The target was a bacterial FHA domain-containing protein, possibly just one domain of it.

Target sequence: MWTLVVRKSPSLRAGAAFSFSTGAHALAGRAPETDIHLDDTFVSSKHALFEATPAGLQVEDLRSTNGTQVNGADISGARVLLPGDRVEIGDTVFEVEVR

Starting antibody Fv, with heavy (HC) and light (LC) chains each numbered sequentially: VH: EVKLHQSGAELVNPGASVKISCKAPGYTFLDYSFEWVKQRPGHGLEWIGEIYPINGGTNYNEKFKDKATFTADTSSNTAYMQLSSLTSDDSAVYYCAKPYLAYWGQGTTVTVSS VL: DIELTQSPSSMYASLGERVTITCKASQDVSILFNWFQQKPGKSPKTLIYHEDMLMDGVPSRFSGSGSGQDYSLIISSLEFEDMGIYYCLQKYNLPWTFGGGTKLELK

In silico complex, binder last:
């Protein structure tokens, strides 16, 4: 089961986890209706979308103001993630695990 | 913009199989999924399923799991859908699309003779 | 399966008119919602993805709005080239499902 583990964040506790069964998805953003709520002024209202696909866990940047980084590099559109990858959205850092 | 090219129209007998191809530019072939969609007059659009060429991973609409089989060939940058045990209900236009229904192929008409 | 109910099933509108097409989902389909245009004899063309994100090359007179179960496609000022059939799609749960379509014709 694909899992995002919070490494650091201004609004989420370190060690908080978001798990994805096959076909599951989560919207990350500052807006209150998002699945991964990030109370962070550097985060767009609808910032990034995570989706558990047959190819693996994917993150897509939704044309956010400050971008989405994977392992320190901005992504263009979407990226398939590997275990151990770090995803940065605003000041929040997630680490990708398979549990 | 991704330009997808599908194989030509098919006229086939009941009970036969057909294999529809969808070729993508090489620079995008491994990115994301190929989606397959059926369109019949009066029946709207139906999602058949998808394949991720990078690892061969698939999702099938349960309605089509015994009808359609997806494959992908990296050497030719081509995705395939095989339709088996054809009946008149399978007469339709079939589309491929990539990624996630963003860009659509031109369609392939399959006609199952009565 | 998630059902999408489009309204109206067909309509007539005048050039320059503001057109609104609605799509109601049988459950919440947050963000994973697209709009398509199909002209006769042509393949569908994606206009809007992820509720309100305009595809590159789509005229700015098209916009999407809504949330949860209730979504709208808006054409701010109808052009002749906008005639065709419009479909909504949800990608929230498998299988992905389309609305029944809205045929838009010139008055």
């Amino acid at each position: 089961m694909w899992t995002l583990v919070v490494r650091k964040s201004p609004s989420l506790r370190a060690g908080a986890a978001f798990s994805f069964s096959t076909g599951a998805h989560a919207l990350a953003g500052r807006a209150p209706e998002t699945d991964i709520h990030l109370d962070d002024t550097f985060v767009s209202s609808k910032h990034a979308l995570f989706e558990a696909t047959p190819a693996g866990l994917q993150v897509e940047d939704l044309r956010s103001t400050n971008g989405t980084q994977v392992n320190g590099a901005d992504i263009s559109g979407a990226r398939v993630l590997l275990p151990g990858d770090r995803v940065e959205i605003g000041d929040t850092v997630f680490e990708v695990e398979v549990r | 913009e991704v330009k997808l090219h599908q194989s030509g129209a098919e006229l086939v007998n009941p009970g036969a199989s057909v294999k529809i191809s969808c070729k993508a530019p090489g620079y995008t072939f491994l990115d994301y999924s190929f989606e397959w969609v059926k369109q019949r007059p009066g029946h709207g659009l139906e999602w058949i399923g998808e394949i991720y060429p990078i690892n061969g991973g698939t999702n099938y609409n349960e309605k089509f799991k015994d009808k359609a089989t997806f494959t992908a060939d990296t050497s030719s940058n081509t995705a395939y859908m095989q339709l088996s045990s054809l009946t008149s209900d399978d007469s339709a236009v079939y589309y491929c699309a990539k990624p996630y229904l963003a860009y659509w192929g031109q369609g392939t008409t399959v006609t199952v003779s009565s | 399966d998630i059902e999408l109910t489009q309204s109206p099933s067909s309509m007539y509108a005048s050039l320059g008119e503001r057109v609104t097409i609605t799509c109601k989902a049988s459950q919440d389909v947050s963000i994973l919602f697209n709009w398509f245009q199909q002209k006769p004899g042509k393949s569908p063309k994606t206009l809007i993805y992820h509720e309100d994100m305009l595809m590159d090359g789509v005229p700015s007179r098209f916009s999407g709005s809504g949330s949860g179960q209730d979504y709208s496609l808006i054409i701010s000022s109808l052009e002749f080239e906008d005639m065709g059939i419009y479909y909504c799609l949800q990608k929230y749960n498998l299988p992905w499902t389309f609305g029944g379509g809205t045929k838009l014709e010139l008055k």

All structures and binding effects described here were predicted by computer rather than measured in a laboratory.

The first variant, HC p.Gly57Ala + LC p.Asn93Gly, left predicted binding about the same. In CDR-H2, Gly57 had only grazed the target's Pro54, whereas alanine's methyl group packed against it. HC Asn59 lost its own packing on that proline, so one contact may simply have replaced another. LC position 93, in CDR-L3, made no lasting target contact with either residue. The starting design remained the reference.

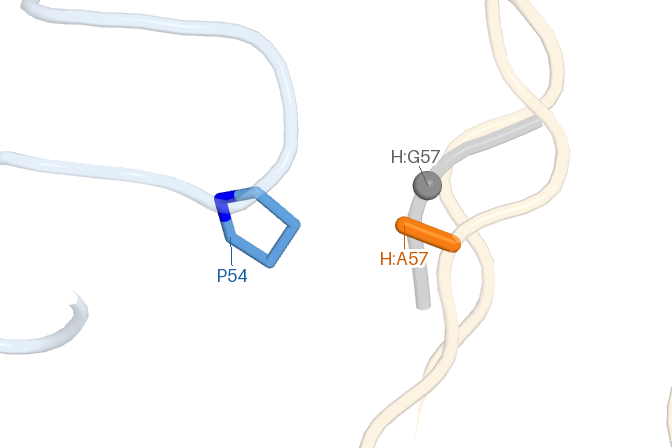
HC p.Gly57Ala beside the target's Pro54, with the old side chain gray, the new one orange and target residues blue, as in all the close-ups. These views use one predicted model apiece and draw its polar contacts as dashes; only those that persist from model to model count as bonds in the text.

HC p.Asn55Ser was a far poorer predicted binder and was dropped. This CDR-H2 asparagine had hydrogen-bonded to the backbone of the target's Pro54 and packed on neighboring Ala55. With serine, the antibody could not be placed reliably on the target. Serine is also polar, but it may have been too short to do both jobs.

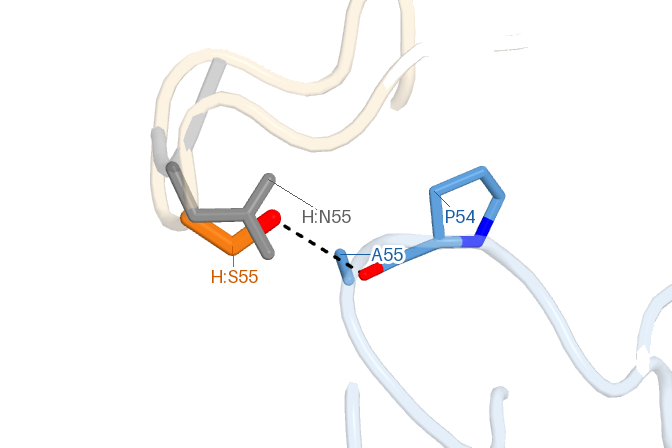
HC p.Asn55Ser with the target's Pro54 and Ala55.

With HC p.Asn55Phe, the modelled interaction got much weaker, and again no trustworthy complex emerged. Phenylalanine offers plenty of packing surface but cannot donate a side-chain hydrogen bond. Since both a smaller and a larger residue had fared badly, the site seemed to need asparagine's combination of reach and polarity. The reference kept Asn55.

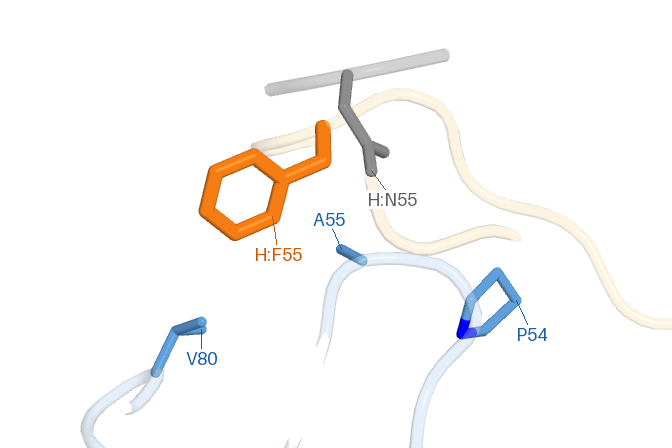
HC p.Asn55Phe with the target's Pro54, Ala55 and Val80.

LC p.Asp56Glu made little difference to predicted affinity. Asp56, in CDR-L2, only brushed the target's Arg63, and glutamate had no persistent target contact at all. Lengthening the acidic side chain did not produce a salt bridge, and the substitution was not kept.

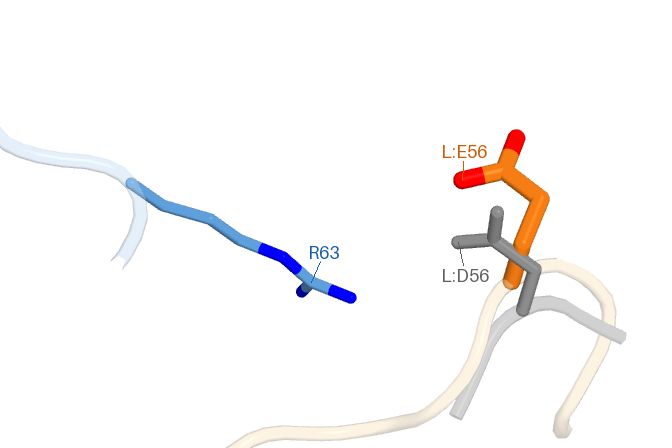
LC p.Asp56Glu near the target's Arg63.

The modelled interaction was also essentially unchanged by HC p.Thr58Phe. Threonine and phenylalanine alike made only glancing contact with the target's Pro54, so the ring added little surface at this CDR-H2 position. Elsewhere, LC Asp56 gained a salt bridge to the target's Arg63, while HC Asn59 stopped packing on Pro54. The reference stayed as it was.

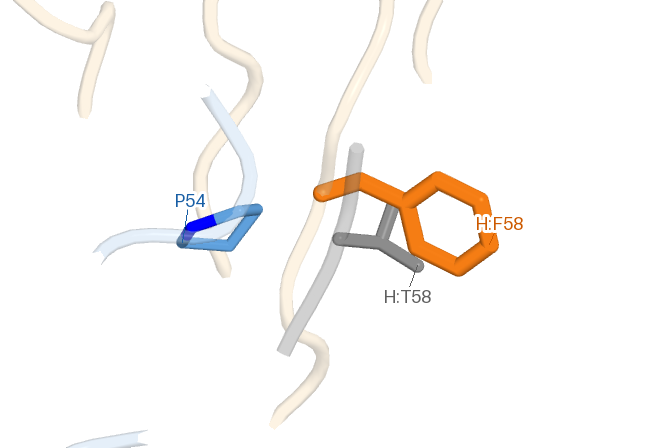
HC p.Thr58Phe near the target's Pro54.

LC p.Asp56Glu + LC p.Tyr92Phe was predicted to bind about as well as the reference and was not adopted. Glu56 again lost the faint contact with the target's Arg63. In CDR-L3, Phe92 kept both the packing and the backbone hydrogen bond that tyrosine had made with the target's His25, suggesting that the hydroxyl was dispensable. LC His50 also gained packing on the target's Glu60.

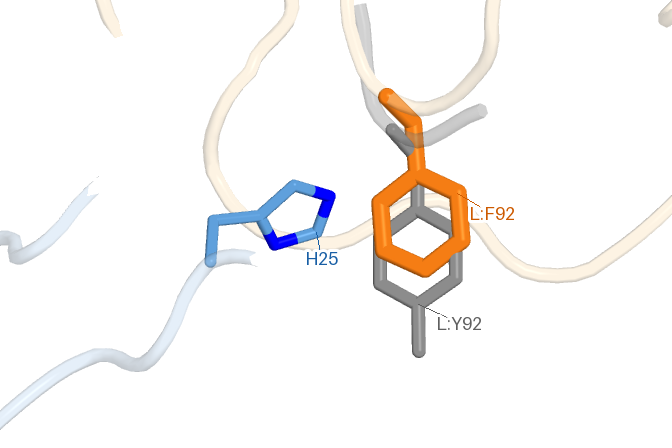
LC p.Tyr92Phe with the target's His25.

HC p.Tyr100Trp + LC p.Leu32Phe was expected to reduce affinity. Tyr100, in CDR-H3, had hydrogen-bonded to the target's Gln58 and packed against it, but tryptophan, bulkier and lacking the hydroxyl, scarcely reached that residue. In CDR-L1, Phe32 packed on the target's His25 and Leu49 just as leucine had. The contacts pointed toward the loss of tyrosine, although neither substitution was tested alone. Both were discarded.

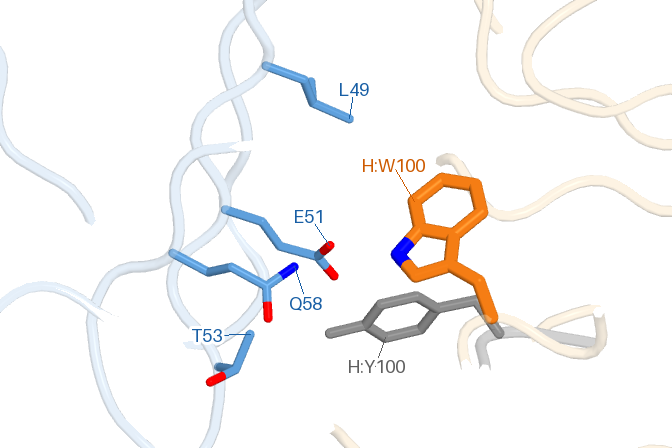
HC p.Tyr100Trp among the target's Leu49, Glu51, Thr53 and Gln58.

LC p.Glu51Leu gave a better predicted binder. This CDR-L2 glutamate had formed a salt bridge with the target's Lys46, which leucine hardly contacted, so the contacts alone did not explain the gain. One possibility is that adjacent LC Asp52 already satisfied the lysine, and that another acid cost more in repulsion and lost hydration than it returned. This variant became the reference, and Leu51 was carried forward.

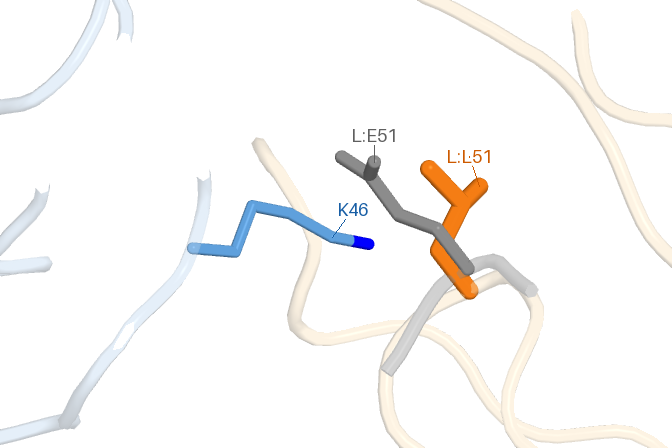
LC p.Glu51Leu beside the target's Lys46.

Against that new reference, LC p.Asp52Glu + LC p.Met53Gly weakened the modelled interaction. Asp52's salt bridge to the target's Lys46 vanished even though glutamate kept the charge. Glycine, with no side chain, gave up methionine's packing on the target's Leu62 and Arg63. LC His50 also lost its packing on Leu62, and new packing by LC Ile31 on Lys46 and Leu62 apparently did not compensate. Either CDR-L2 substitution could have been responsible, and neither was kept.

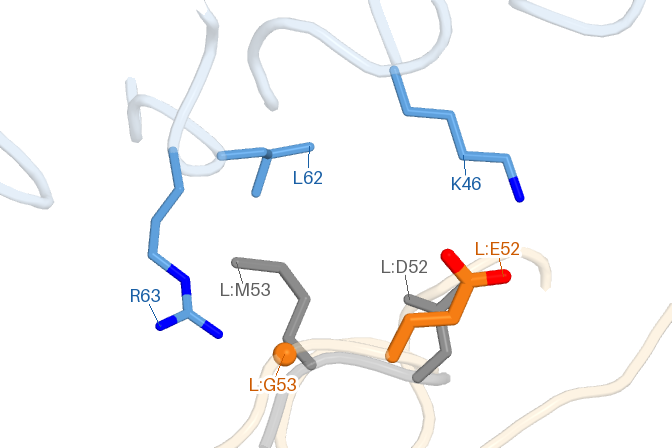
LC p.Asp52Glu + LC p.Met53Gly with the target's Lys46, Leu62 and Arg63.

HC p.Gly57Tyr + LC p.Ile31Tyr was expected to reduce affinity sharply. In the reference, HC Gly57 lay at the edge of the target's Pro54, and Ile31 of CDR-L1 packed on the target's Leu27. The variant had no dependable binding position. A large ring might have crowded either site, but the effects could not be separated, and the pair was set aside.

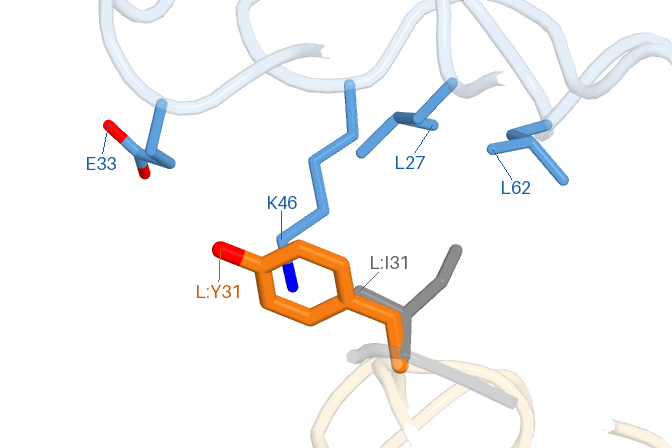
LC p.Ile31Tyr among the target's Leu27, Glu33, Lys46 and Leu62.

HC p.Asn55Trp produced a much poorer predicted binder, with no convincing placement on the target. Tryptophan can donate a hydrogen bond, but its rigid double ring probably could not fit where asparagine had met the target's Pro54 and Ala55. Like the serine and phenylalanine results, this suggested a need for polarity on a side chain of just the right size. Asn55 stayed.

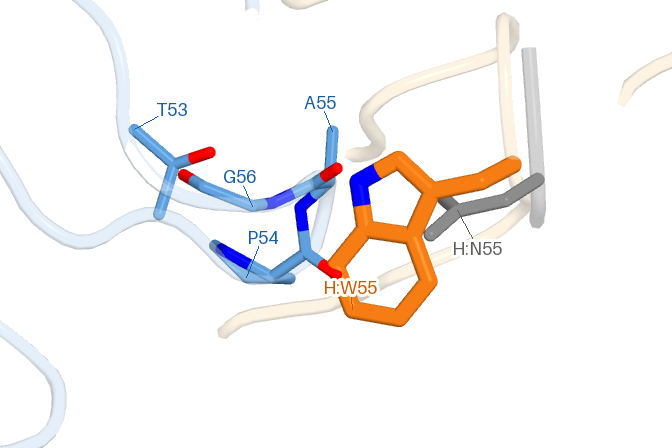
HC p.Asn55Trp laid onto the reference pose, with the target's Thr53, Pro54, Ala55 and Gly56.

The modelled interaction became far weaker with HC p.Ile54Tyr + HC p.Gly57Lys, and the pair was rejected. HC Ile54 and Gly57 had only skimmed the target's Ala55 and Pro54, respectively, yet enlarging both left the bound arrangement uncertain. These positions flank HC Asn55, so the added bulk may have disturbed how CDR-H2 presented it.

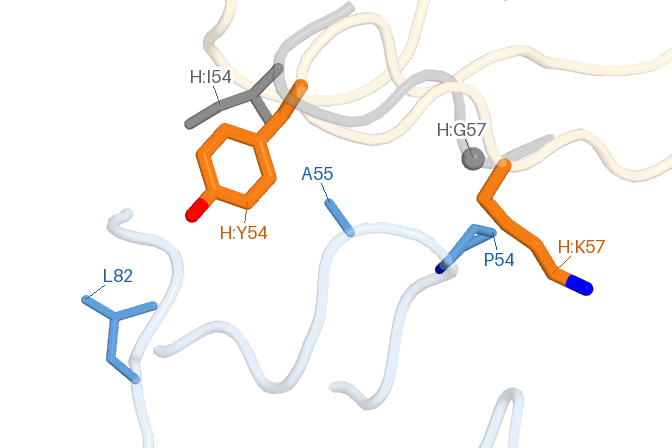
HC p.Ile54Tyr + HC p.Gly57Lys laid onto the reference pose, with the target's Pro54, Ala55 and Leu82.

For HC p.Tyr52Asn, predicted affinity fell steeply. The CDR-H2 tyrosine had packed along the target's Thr53, Pro54 and Ala55, and without it no reliable complex was found. A small amide probably could not replace the broad aromatic face, which is well suited to lying against a proline. Tyr52 was retained.

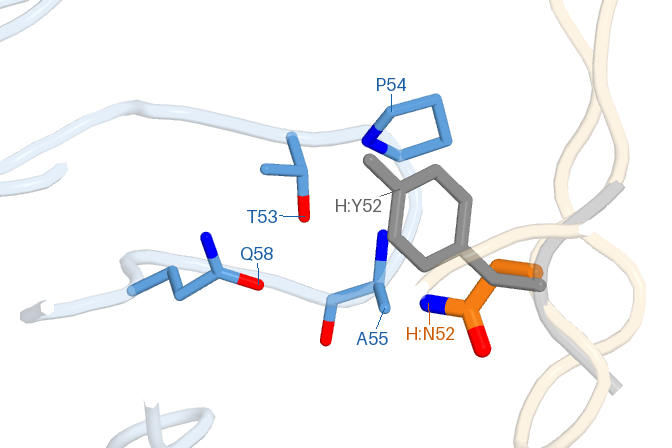
HC p.Tyr52Asn laid onto the reference pose, with the target's Thr53, Pro54, Ala55 and Gln58.

HC p.Pro99Asn + LC p.Pro95Val was expected to enhance affinity greatly. Neither position, in CDR-H3 and CDR-L3 respectively, held a steady target contact before or after. The changes appeared elsewhere: HC Tyr32, in CDR-H1, exchanged its hydrogen bond to the backbone of the target's Ala78 for one to Glu60, and gained packing on Glu60 and Gly77. HC Asn55 lost its hydrogen bond to the backbone of the target's Pro54, and LC His50 its packing on the target's Leu62.

Proline restricts the backbone, so replacing these residues may have let the loops settle into a better fit. Neither substitution could be credited alone, and both were carried into the new reference.

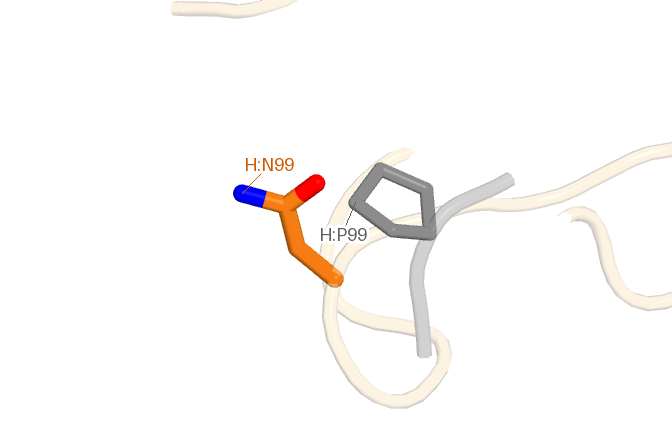
HC p.Pro99Asn, with no target residue close enough to be drawn.

HC p.Ile54Arg + HC p.Gly57Ala brought no clear change in predicted binding. HC Ile54 had by now come to pack on the target's Val80, and arginine traded that contact for a position near the like-charged Arg79. HC Ala57 packed on the target's Pro54 and Ala55, where glycine had made little contact. HC Asp31 gained a hydrogen bond to the target's Ser76, while LC Leu32 lost its packing on the target's His25. Gains and losses may have cancelled, and the reference stood.

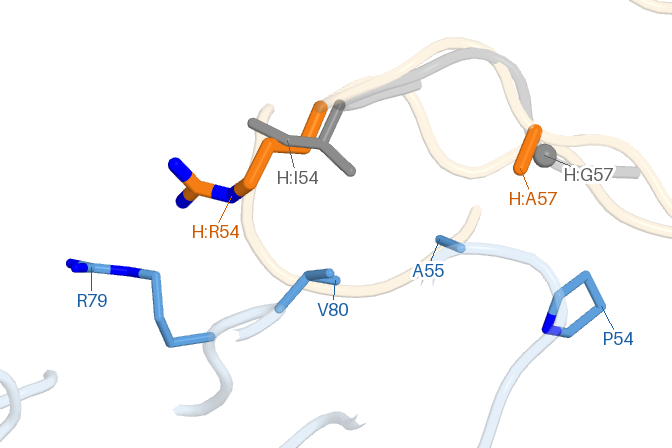
HC p.Ile54Arg + HC p.Gly57Ala with the target's Pro54, Ala55, Arg79 and Val80.

The best design overall therefore carried HC p.Pro99Asn + LC p.Glu51Leu + LC p.Pro95Val. It was a far better predicted binder than the starting antibody, with a confidently modelled interface.

Final sequences: VH: EVKLHQSGAELVNPGASVKISCKAPGYTFLDYSFEWVKQRPGHGLEWIGEIYPINGGTNYNEKFKDKATFTADTSSNTAYMQLSSLTSDDSAVYYCAKNYLAYWGQGTTVTVSS VL: DIELTQSPSSMYASLGERVTITCKASQDVSILFNWFQQKPGKSPKTLIYHLDMLMDGVPSRFSGSGSGQDYSLIISSLEFEDMGIYYCLQKYNLVWTFGGGTKLELK

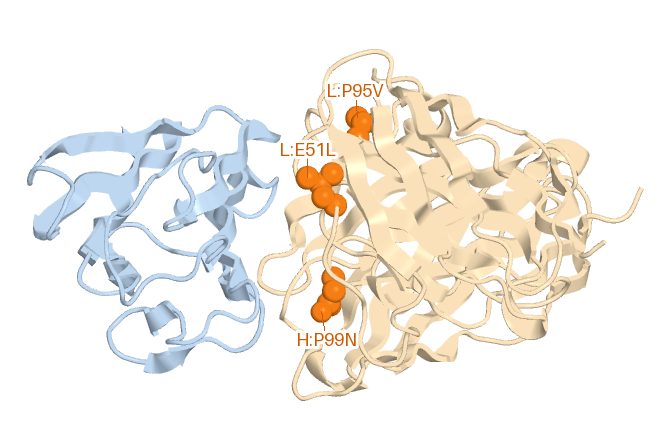
The whole final complex, with the target pale blue, the antibody pale orange and side chains that differ from the start as orange spheres.

The predictions favored a close fit between CDR-H2 and the target's Thr53–Ala55 stretch: an aromatic ring at HC 52 and asparagine at HC 55, which in the final model hydrogen-bonded to the backbone of the target's Ala55. Alanine was tolerated at HC 57, whereas both variants with a large residue there fared badly, each alongside another substitution.

On the target's strands, the model favored polar partners for Glu51, Gln58 and Glu60. HC Tyr100 hydrogen-bonded to Glu51 and Gln58, LC Lys91 formed a salt bridge with Glu51, and HC Tyr32, LC Tyr49 and LC His50 hydrogen-bonded to Glu60. Hydrophobic side chains supplied nearby packing, with LC Ile31 on the target's Leu27 and Leu49, LC Leu32 on His25 and LC Met53 on Leu62. Aspartates at LC 52 and 56 met the target's Lys46 and Arg63, while leucine was preferred to a further acid at LC 51.

Behind these contacts, the predictions favored replacing the prolines at HC 99 and LC 95 together. They argued against shrinking HC Tyr52, resizing HC Asn55, stripping CDR-L2 of its contacts at LC 52 and 53, or assuming that a bigger ring or an extra salt bridge must help.